Engineer: The target is a SnoaL-like domain-containing protein from bacteria: MTADRQELLRSLYAAFNARDIDTVVAAMSPDVDWPNGWQGGRVVGHEAVRRNWERQWAEIRPTVRPTAFSEREDGSLEVTVHQVVRDPSGALLDRTDVRHVYAFDGDLVGRMDVET

The starting minibinder is: QPIADMTPEEKKARVEELLRELERLLEEAAAAVAAGHHHHGALTEAEVRLYRSLYRYTKNGAHLPDDRKIELLEEAVRIFRARR

Backbone model:
Amino acid sequence: MTADRQELLRSLYAAFNARDIDTVVAAMSPDVDWPNGWQGGRVVGHEAVRRNWERQWAEIRPTVRPTAFSEREDGSLEVTVHQVVRDPSGALLDRTDVRHVYAFDGDLVGRMDVET
Amino acid sequence: QPIADMTPEEKKARVEELLRELERLLEEAAAAVAAGHHHHGALTEAEVRLYRSLYRYTKNGAHLPDDRKIELLEEAVRIFRARR
Repeated sequence: MTADRQELLRSLYAAFNARDIDTVVAAMSPDVDWPNGWQGGRVVGHEAVRRNWERQWAEIRPTVRPTAFSEREDGSLEVTVHQVVRDPSGALLDRTDVRHVYAFDGDLVGRMDVET
Repeated sequence: QPIADMTPEEKKARVEELLRELERLLEEAAAAVAAGHHHHGALTEAEVRLYRSLYRYTKNGAHLPDDRKIELLEEAVRIFRARR
């Protein structure tokens, strides 16, 4: 169960890096609750997630690599993620580690939170 | 002042201060390029675009920790001040 979820998340990070939005949102619940990493707050649902990423990528382009996985006491999955951020021309803006915390709704991702 | 010694409120205020300063420096650099006042050692148009992208990243990056915003912004301001 947890190992299958880790492998799912690895595949989603790879799909995100390839800008394959369709593959990523297909693994999310229809009412997924996702952070608006560009302007703050949250977005809900596949269409809102898609619009949020498209808007973000007009300004910045993150690439994300999961480096560690841990299960929290409440059953959520914590992922340590090495993030490299470039502008649309490819120039480096930032390189940092962030934590992603995933809550699942059955087999689908239901919520993600970014923690520092 | 070391970032580690700052309260969360001080960090937020520092971020706002640095954003204002970088915005001012970017406006000056853009005006200089537009006026044809480009000199040796000045930031290139590509570098000005890079720092404008950095400005937007730090201003709009709600999930970016204030510690990291300060690090990025202080480096950017230092570079602008060092370029003649």

Analyst: Every structure and outcome here comes from computational prediction, with nothing measured in a lab.

Engineer: What do the binder mutations p.Leu50Gln in helix 2 and p.Leu72Lys in helix 3 do?

Analyst: Predicted binding stays about level, so neither is kept. Gln50 settles against target Ala91, which leucine only grazed. Lys72 keeps leucine's contact with target Asp94, adding a salt bridge to it and a hydrogen bond to the Leu93 backbone. Binder Arg68 also bonds to the target's Arg95 backbone, yet these additions bring no net benefit.

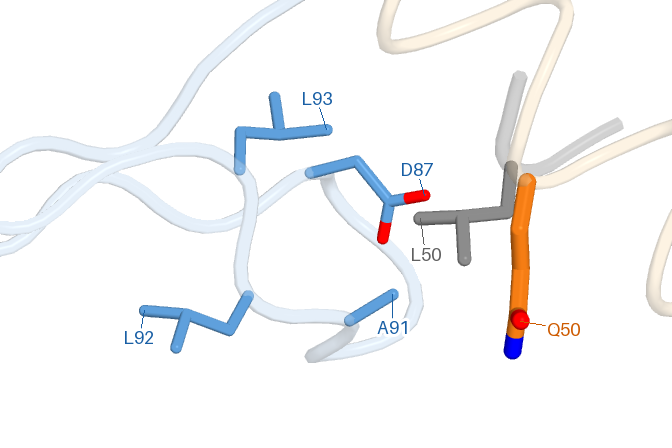
Binder p.Leu50Gln is shown with the old side chain gray, the new one orange, and target Asp87, Ala91, Leu92 and Leu93 blue. Throughout, dashed lines are the polar contacts of just the one model drawn; the description keeps to bonds found in a majority of the models.

Engineer: What about p.Tyr57Arg and p.Asn60Tyr, both in helix 2?

Analyst: They make a poorer predicted binder. Tyr57 lies against target Ile60 and Val85 and hydrogen-bonds to Asp94, while binder Asn60 rests on target Trp38. The variant cannot be placed reliably, though a charge may suit that greasy patch less than a ring does.

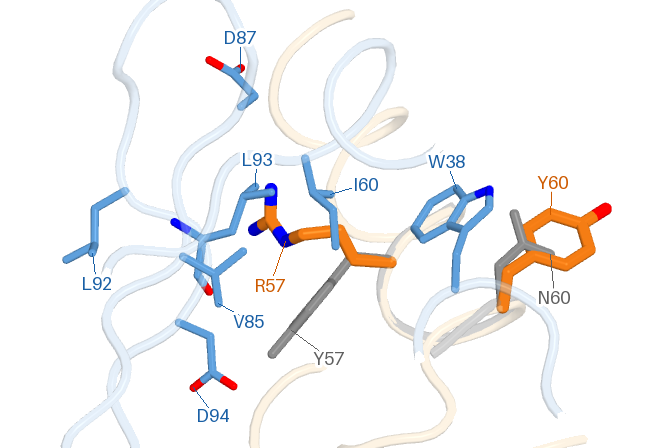
Mutations p.Tyr57Arg and p.Asn60Tyr are overlaid on the baseline pose near target Trp38, Ile60, Val85 and Asp94.

Engineer: And p.Ser53Trp alone, in the same helix?

Analyst: It is a poorer predicted binder. The small serine sits against target Leu93. Tryptophan may be too bulky there, but its placement is uncertain.

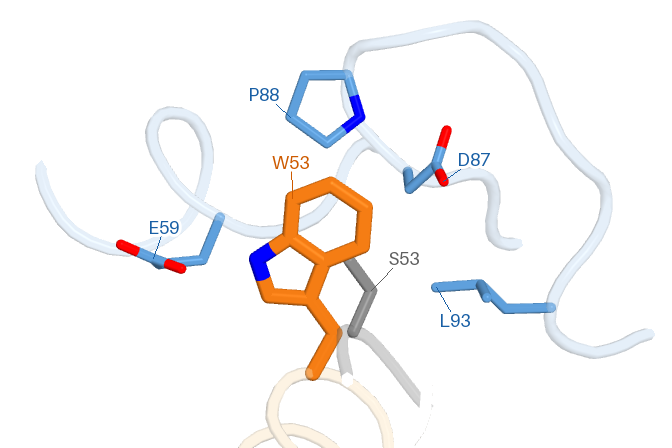
Mutation p.Ser53Trp appears with target Glu59, Asp87, Pro88 and Leu93.

Engineer: How does p.Ala62Ser, in the loop after helix 2, fare with p.Arg68Asp in helix 3?

Analyst: The pair gives a poorer predicted binder, with no dependable bound arrangement. Ala62 only skims target residues Gly37 to Gly40, whereas Arg68 forms a salt bridge with target Asp94. Reversing that charge plausibly causes repulsion, although the serine may also contribute.

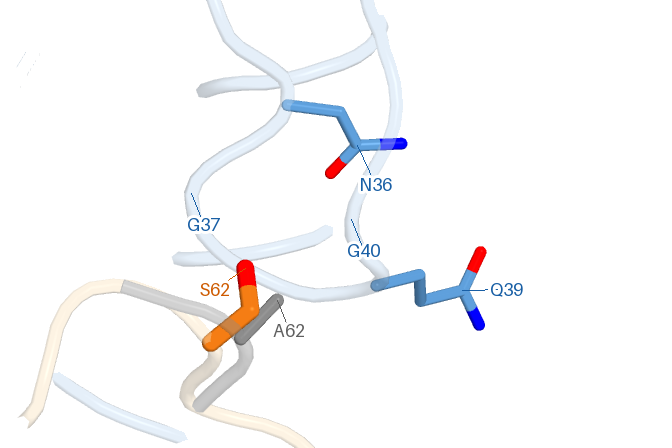
Mutation p.Ala62Ser is overlaid on the baseline pose beside target Asn36, Gly37, Gln39 and Gly40.

Engineer: What happens with p.Ser53Met?

Analyst: A poorer predicted binder results, and its contacts are unresolved. Methionine is flexible and hydrophobic, but like tryptophan it may need more room than serine occupies beside target Leu93.

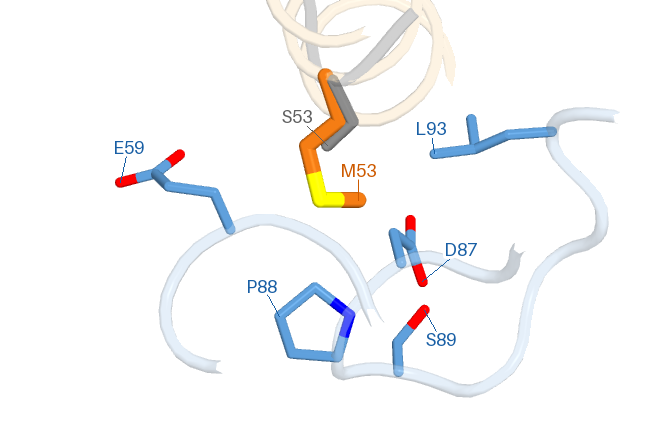
Mutation p.Ser53Met is superimposed on the baseline pose near target Asp87, Pro88 and Leu93.

Engineer: Suppose a round combines p.Tyr57Val and p.Arg68His?

Analyst: That is a poorer predicted binder, without a clear docking position. Valine lacks tyrosine's reach and hydroxyl, and histidine is shorter than arginine and mostly neutral, so both polar links to target Asp94 are probably lost.

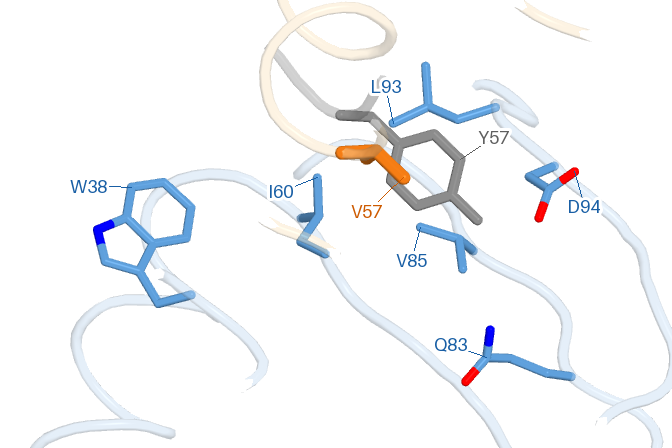
Target Ile60, Val85, Leu93 and Asp94 are drawn around p.Tyr57Val.

Engineer: What of the loop mutation p.His63Arg with p.Arg68Met?

Analyst: This variant is a poorer predicted binder than the baseline. His63 normally touches target Gly37 and Val114, and uncharged methionine cannot reproduce Arg68's salt bridge. Either change could matter, and the new geometry is unclear.

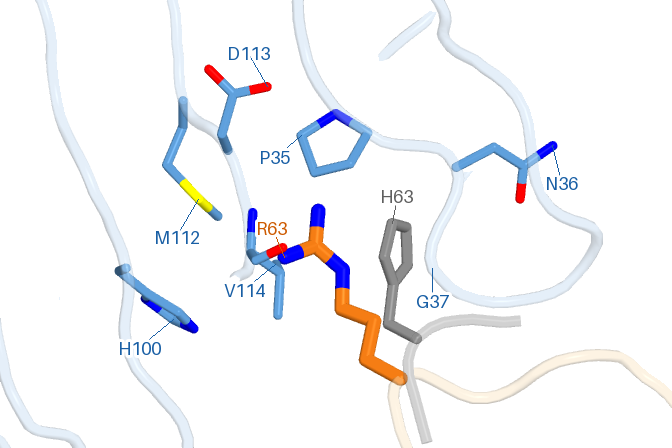
Mutation p.His63Arg is laid onto the baseline pose near target Pro35, Gly37 and Val114.

Engineer: How about p.Asn60Asp with p.Leu64Ile in the loop?

Analyst: It is a comparable predicted binder, so the baseline stands. Asp60 leans on target Trp38 as the similarly shaped asparagine does. Ile64 gives up leucine's faint touch on target Asp94, apparently at little cost.

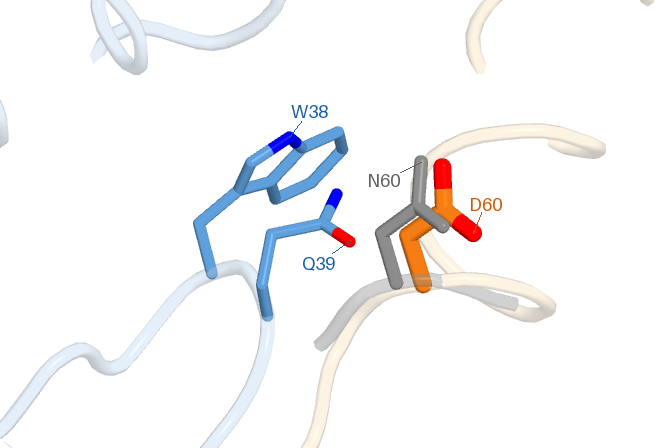
Mutation p.Asn60Asp is shown beside target Trp38 and Gln39.

Engineer: And p.Tyr57Lys with the loop mutation p.Gly61Arg?

Analyst: Together they yield a poorer predicted binder with no settled placement. Lysine removes the ring that covers target Ile60 and Val85, while arginine adds bulk and charge where glycine brushes target Gly37 and Trp38. Their effects cannot be separated.

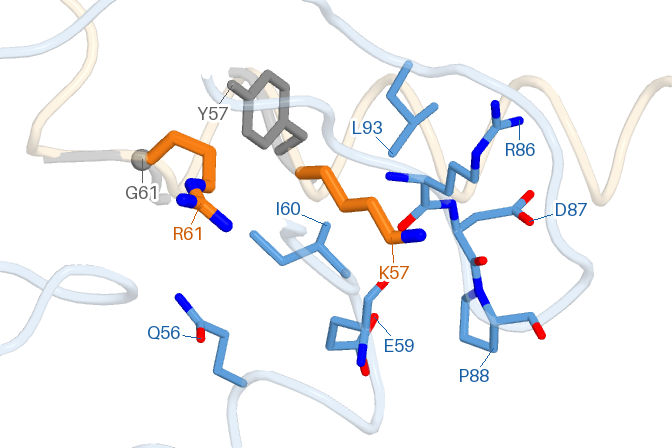
Mutations p.Tyr57Lys and p.Gly61Arg are overlaid on the baseline pose near target Glu59, Ile60, Asp87 and Leu93.

Engineer: What comes of p.Ser53Phe and p.Leu72Ser?

Analyst: The design becomes a poorer predicted binder, and its fit is uncertain. Phenylalanine may crowd target Leu93, consistent with the other large replacements for serine, but shrinking Leu72 could also remove packing against target Asp94.

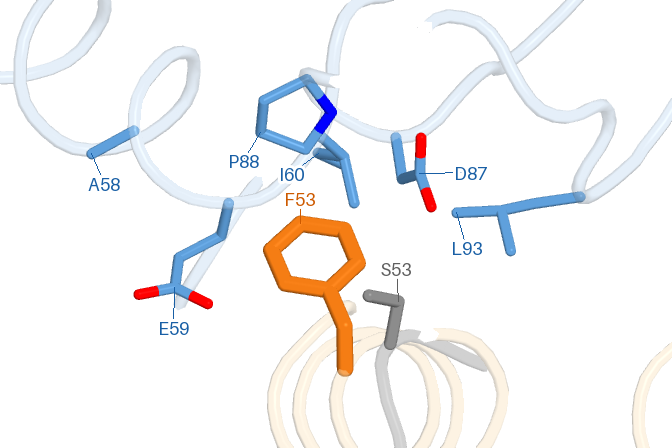
Mutation p.Ser53Phe is superimposed on the baseline pose beside target Glu59, Asp87 and Leu93.

Engineer: Where does p.Gly61Ala with p.Arg68Met lead?

Analyst: To a poorer predicted binder, lacking a trustworthy complex. Alanine adds only a methyl near target Gly37 and Trp38. Losing the salt bridge to target Asp94 is a recurring suspect, though Arg68 has not been changed alone.

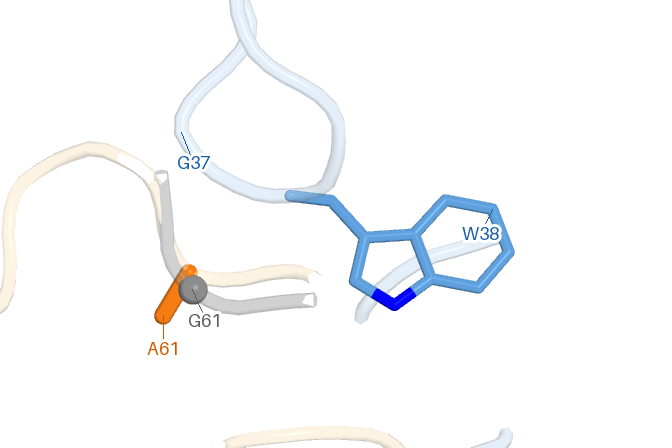
Mutation p.Gly61Ala appears beside target Gly37 and Trp38.

Engineer: What if the loop takes both p.Gly61Phe and p.His63Ala?

Analyst: That makes a poorer predicted binder, whose position is unresolved. Alanine removes the ring that meets target Gly37 and Val114, and phenylalanine may be hard to accommodate near target Trp38.

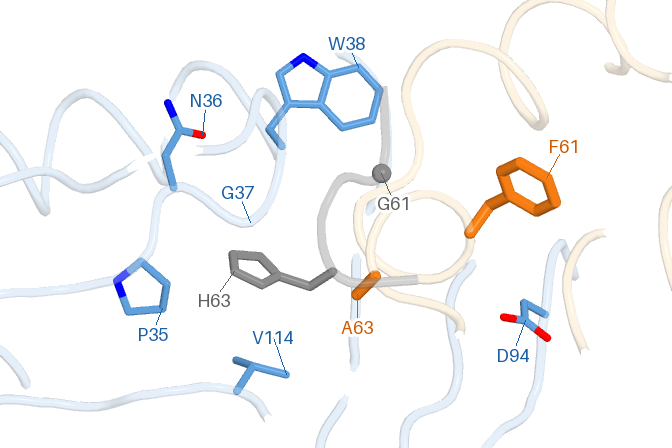
Mutations p.Gly61Phe and p.His63Ala are laid onto the baseline pose near target Gly37, Trp38 and Val114.

Engineer: How do p.Tyr57Ile and p.Leu72Val compare?

Analyst: They produce a poorer predicted binder with no reliable contacts to inspect. Both positions remain hydrophobic, but the shorter side chains may not reach their target partners, and isoleucine cannot supply tyrosine's hydrogen bond to target Asp94.

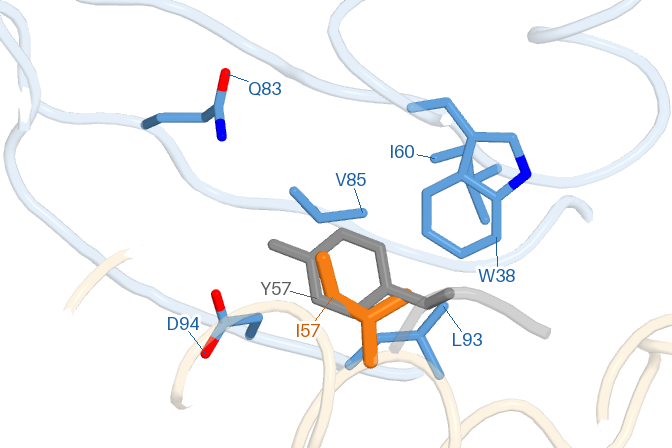
Mutation p.Tyr57Ile is drawn among target Ile60, Val85, Leu93 and Asp94.

Engineer: What does p.Gly61Asp do on its own?

Analyst: It gives a far better predicted binder and becomes the baseline. Asp61 only brushes target Gly37 and Trp38, as glycine did, plus Ile60. Nearby, however, binder Ala62 now nestles against target Gly37 with a backbone-to-backbone hydrogen bond, and binder Tyr57 gains contact with target Leu93. Binder Arg56 and Pro65 stop packing against target Glu59 and Thr116, respectively. Replacing flexible glycine may steady the loop in a shape that pairs with the target backbone.

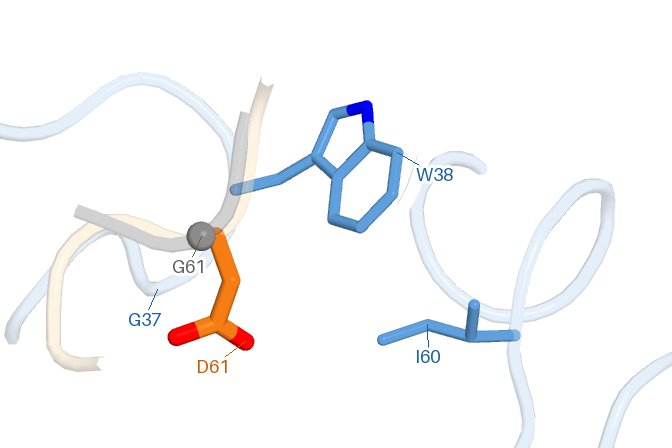
Mutation p.Gly61Asp is shown with target Gly37, Trp38 and Ile60.

Engineer: From there, what about p.Asp61Ser with p.Arg78Ala in helix 3?

Analyst: This is a better predicted binder, and both mutations carry forward. Ser61 makes the same light contacts as aspartate, and position 78 has no lasting target contact before or after. The contacts do not explain the gain, but position 61 evidently needs no negative charge.

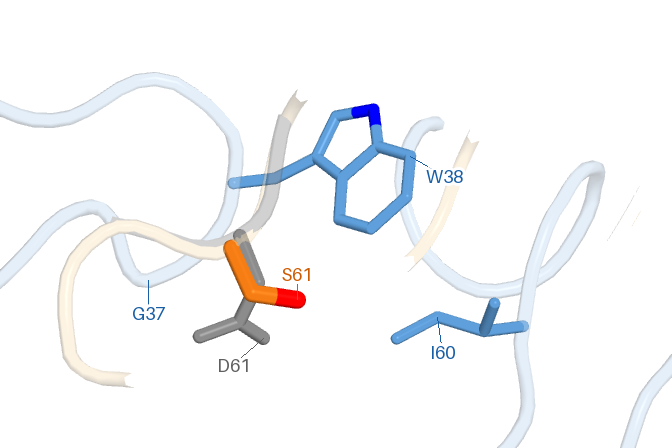
Mutation p.Asp61Ser appears with target Gly37, Trp38 and Ile60.

Engineer: And p.Leu50Lys, together with p.Phe80Leu in helix 3?

Analyst: A better predicted binder emerges, and both join the baseline. Lys50 rests on target Ala91, replacing leucine's glancing contacts along that loop. Neither residue at position 80 engages the target, and binder Asn60 loses the hydrogen bonds and packing it had acquired with target Gln39. The source of the gain is unclear.

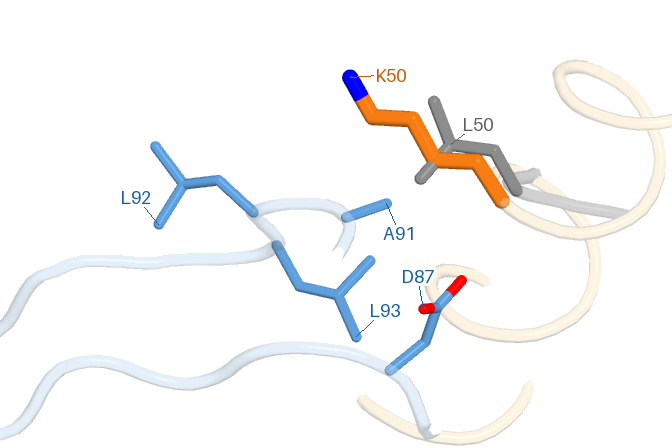
Target Asp87, Ala91, Leu92 and Leu93 are drawn around p.Leu50Lys.

Engineer: What follows from p.His63Pro with p.Ala82Arg, near the end of helix 3?

Analyst: The result is a poorer predicted binder. Pro63 keeps histidine's contact with target Val114 and adds Gly37, but binder Ala62 loses its packing there. Proline may distort the loop. Position 82 stays off the interface, though an indirect effect is possible.

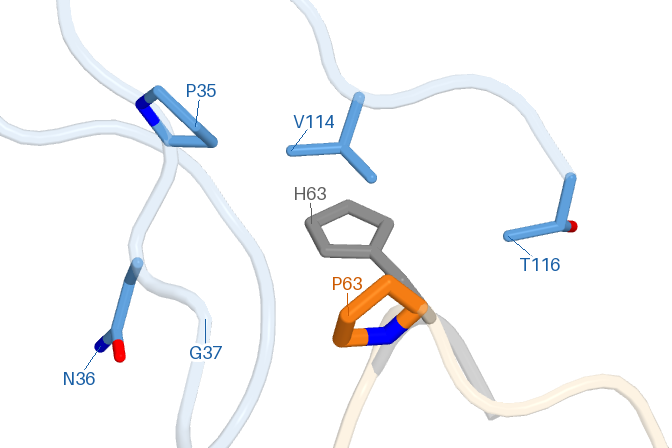
Mutation p.His63Pro is shown near target Gly37, Val114 and Thr116.

Engineer: How does helix 2 respond to p.Leu54Gln and p.Tyr57Phe?

Analyst: The variant is a far poorer predicted binder. Phe57 preserves the ring's packing but, lacking the hydroxyl, loses the hydrogen bond to target Asp94. Gln54 still lies against target Leu93 and adds a bond to its backbone, yet puts a polar group at a hydrophobic contact. Either change could be responsible.

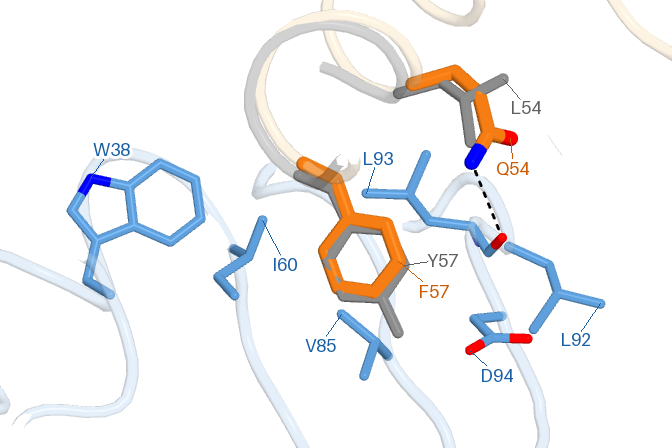
Mutations p.Leu54Gln and p.Tyr57Phe appear with target Ile60, Val85, Leu93 and Asp94.

Engineer: What about p.Arg56Lys in helix 2 with p.Leu64Phe?

Analyst: Predicted binding is essentially unchanged, and neither is kept. Lys56 retains the salt bridge to target Glu59 but drops arginine's contact with Trp38. Phe64, like leucine, hardly reaches target Asp94.

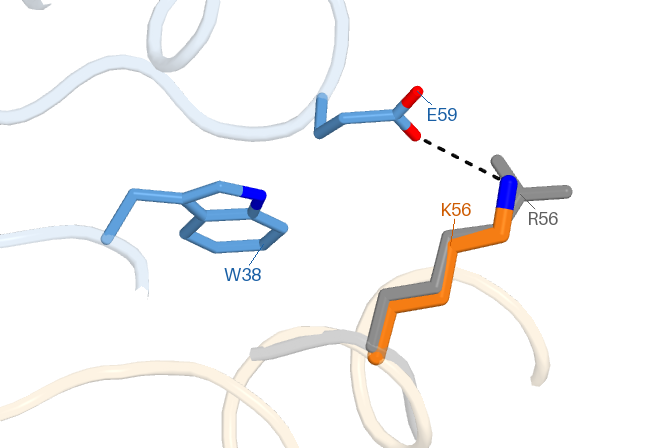
Mutation p.Arg56Lys is drawn beside target Trp38 and Glu59.

Engineer: Which design comes out best overall?

Analyst: The one carrying p.Leu50Lys, p.Gly61Ser, p.Arg78Ala and p.Phe80Leu is a far better predicted binder than the start, with a confidently modelled interface. Its sequence is: QPIADMTPEEKKARVEELLRELERLLEEAAAAVAAGHHHHGALTEAEVRKYRSLYRYTKNSAHLPDDRKIELLEEAVAILRARR

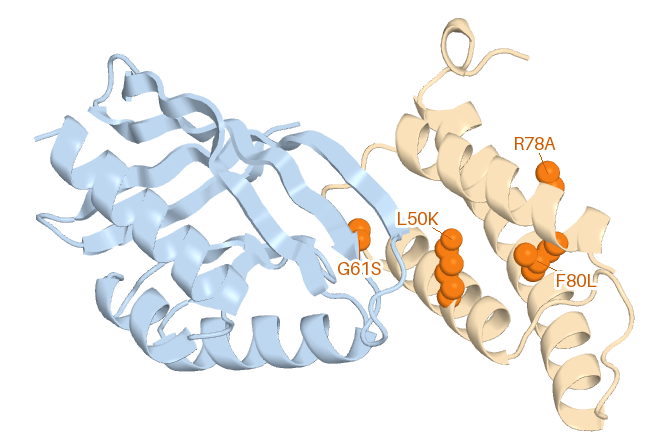
The final complex shows the target in pale blue and the binder in pale orange, with side chains that differ from the start as orange spheres.

Engineer: So what does this target want from a binder?

Analyst: The predictions favor tyrosine at binder position 57, with its ring against target Ile60, Val85 and Leu93 and a hydrogen bond to Asp94. Binder Arg68 and Leu72 also engage that aspartate, and binder Leu54 covers target Leu93, though the evidence for all four comes from paired mutations. A small residue suits position 53, and either arginine or lysine at 56 can pair with target Glu59.

In the binder loop, they favor serine or aspartate over glycine at 61, with Ala62 bonded to the target's Gly37 backbone and His63 against target Val114. They weigh against bulk at 53 and, less directly, against replacing binder Tyr57, His63 or Arg68. Extra polar contacts alone do not ensure a better predicted binder.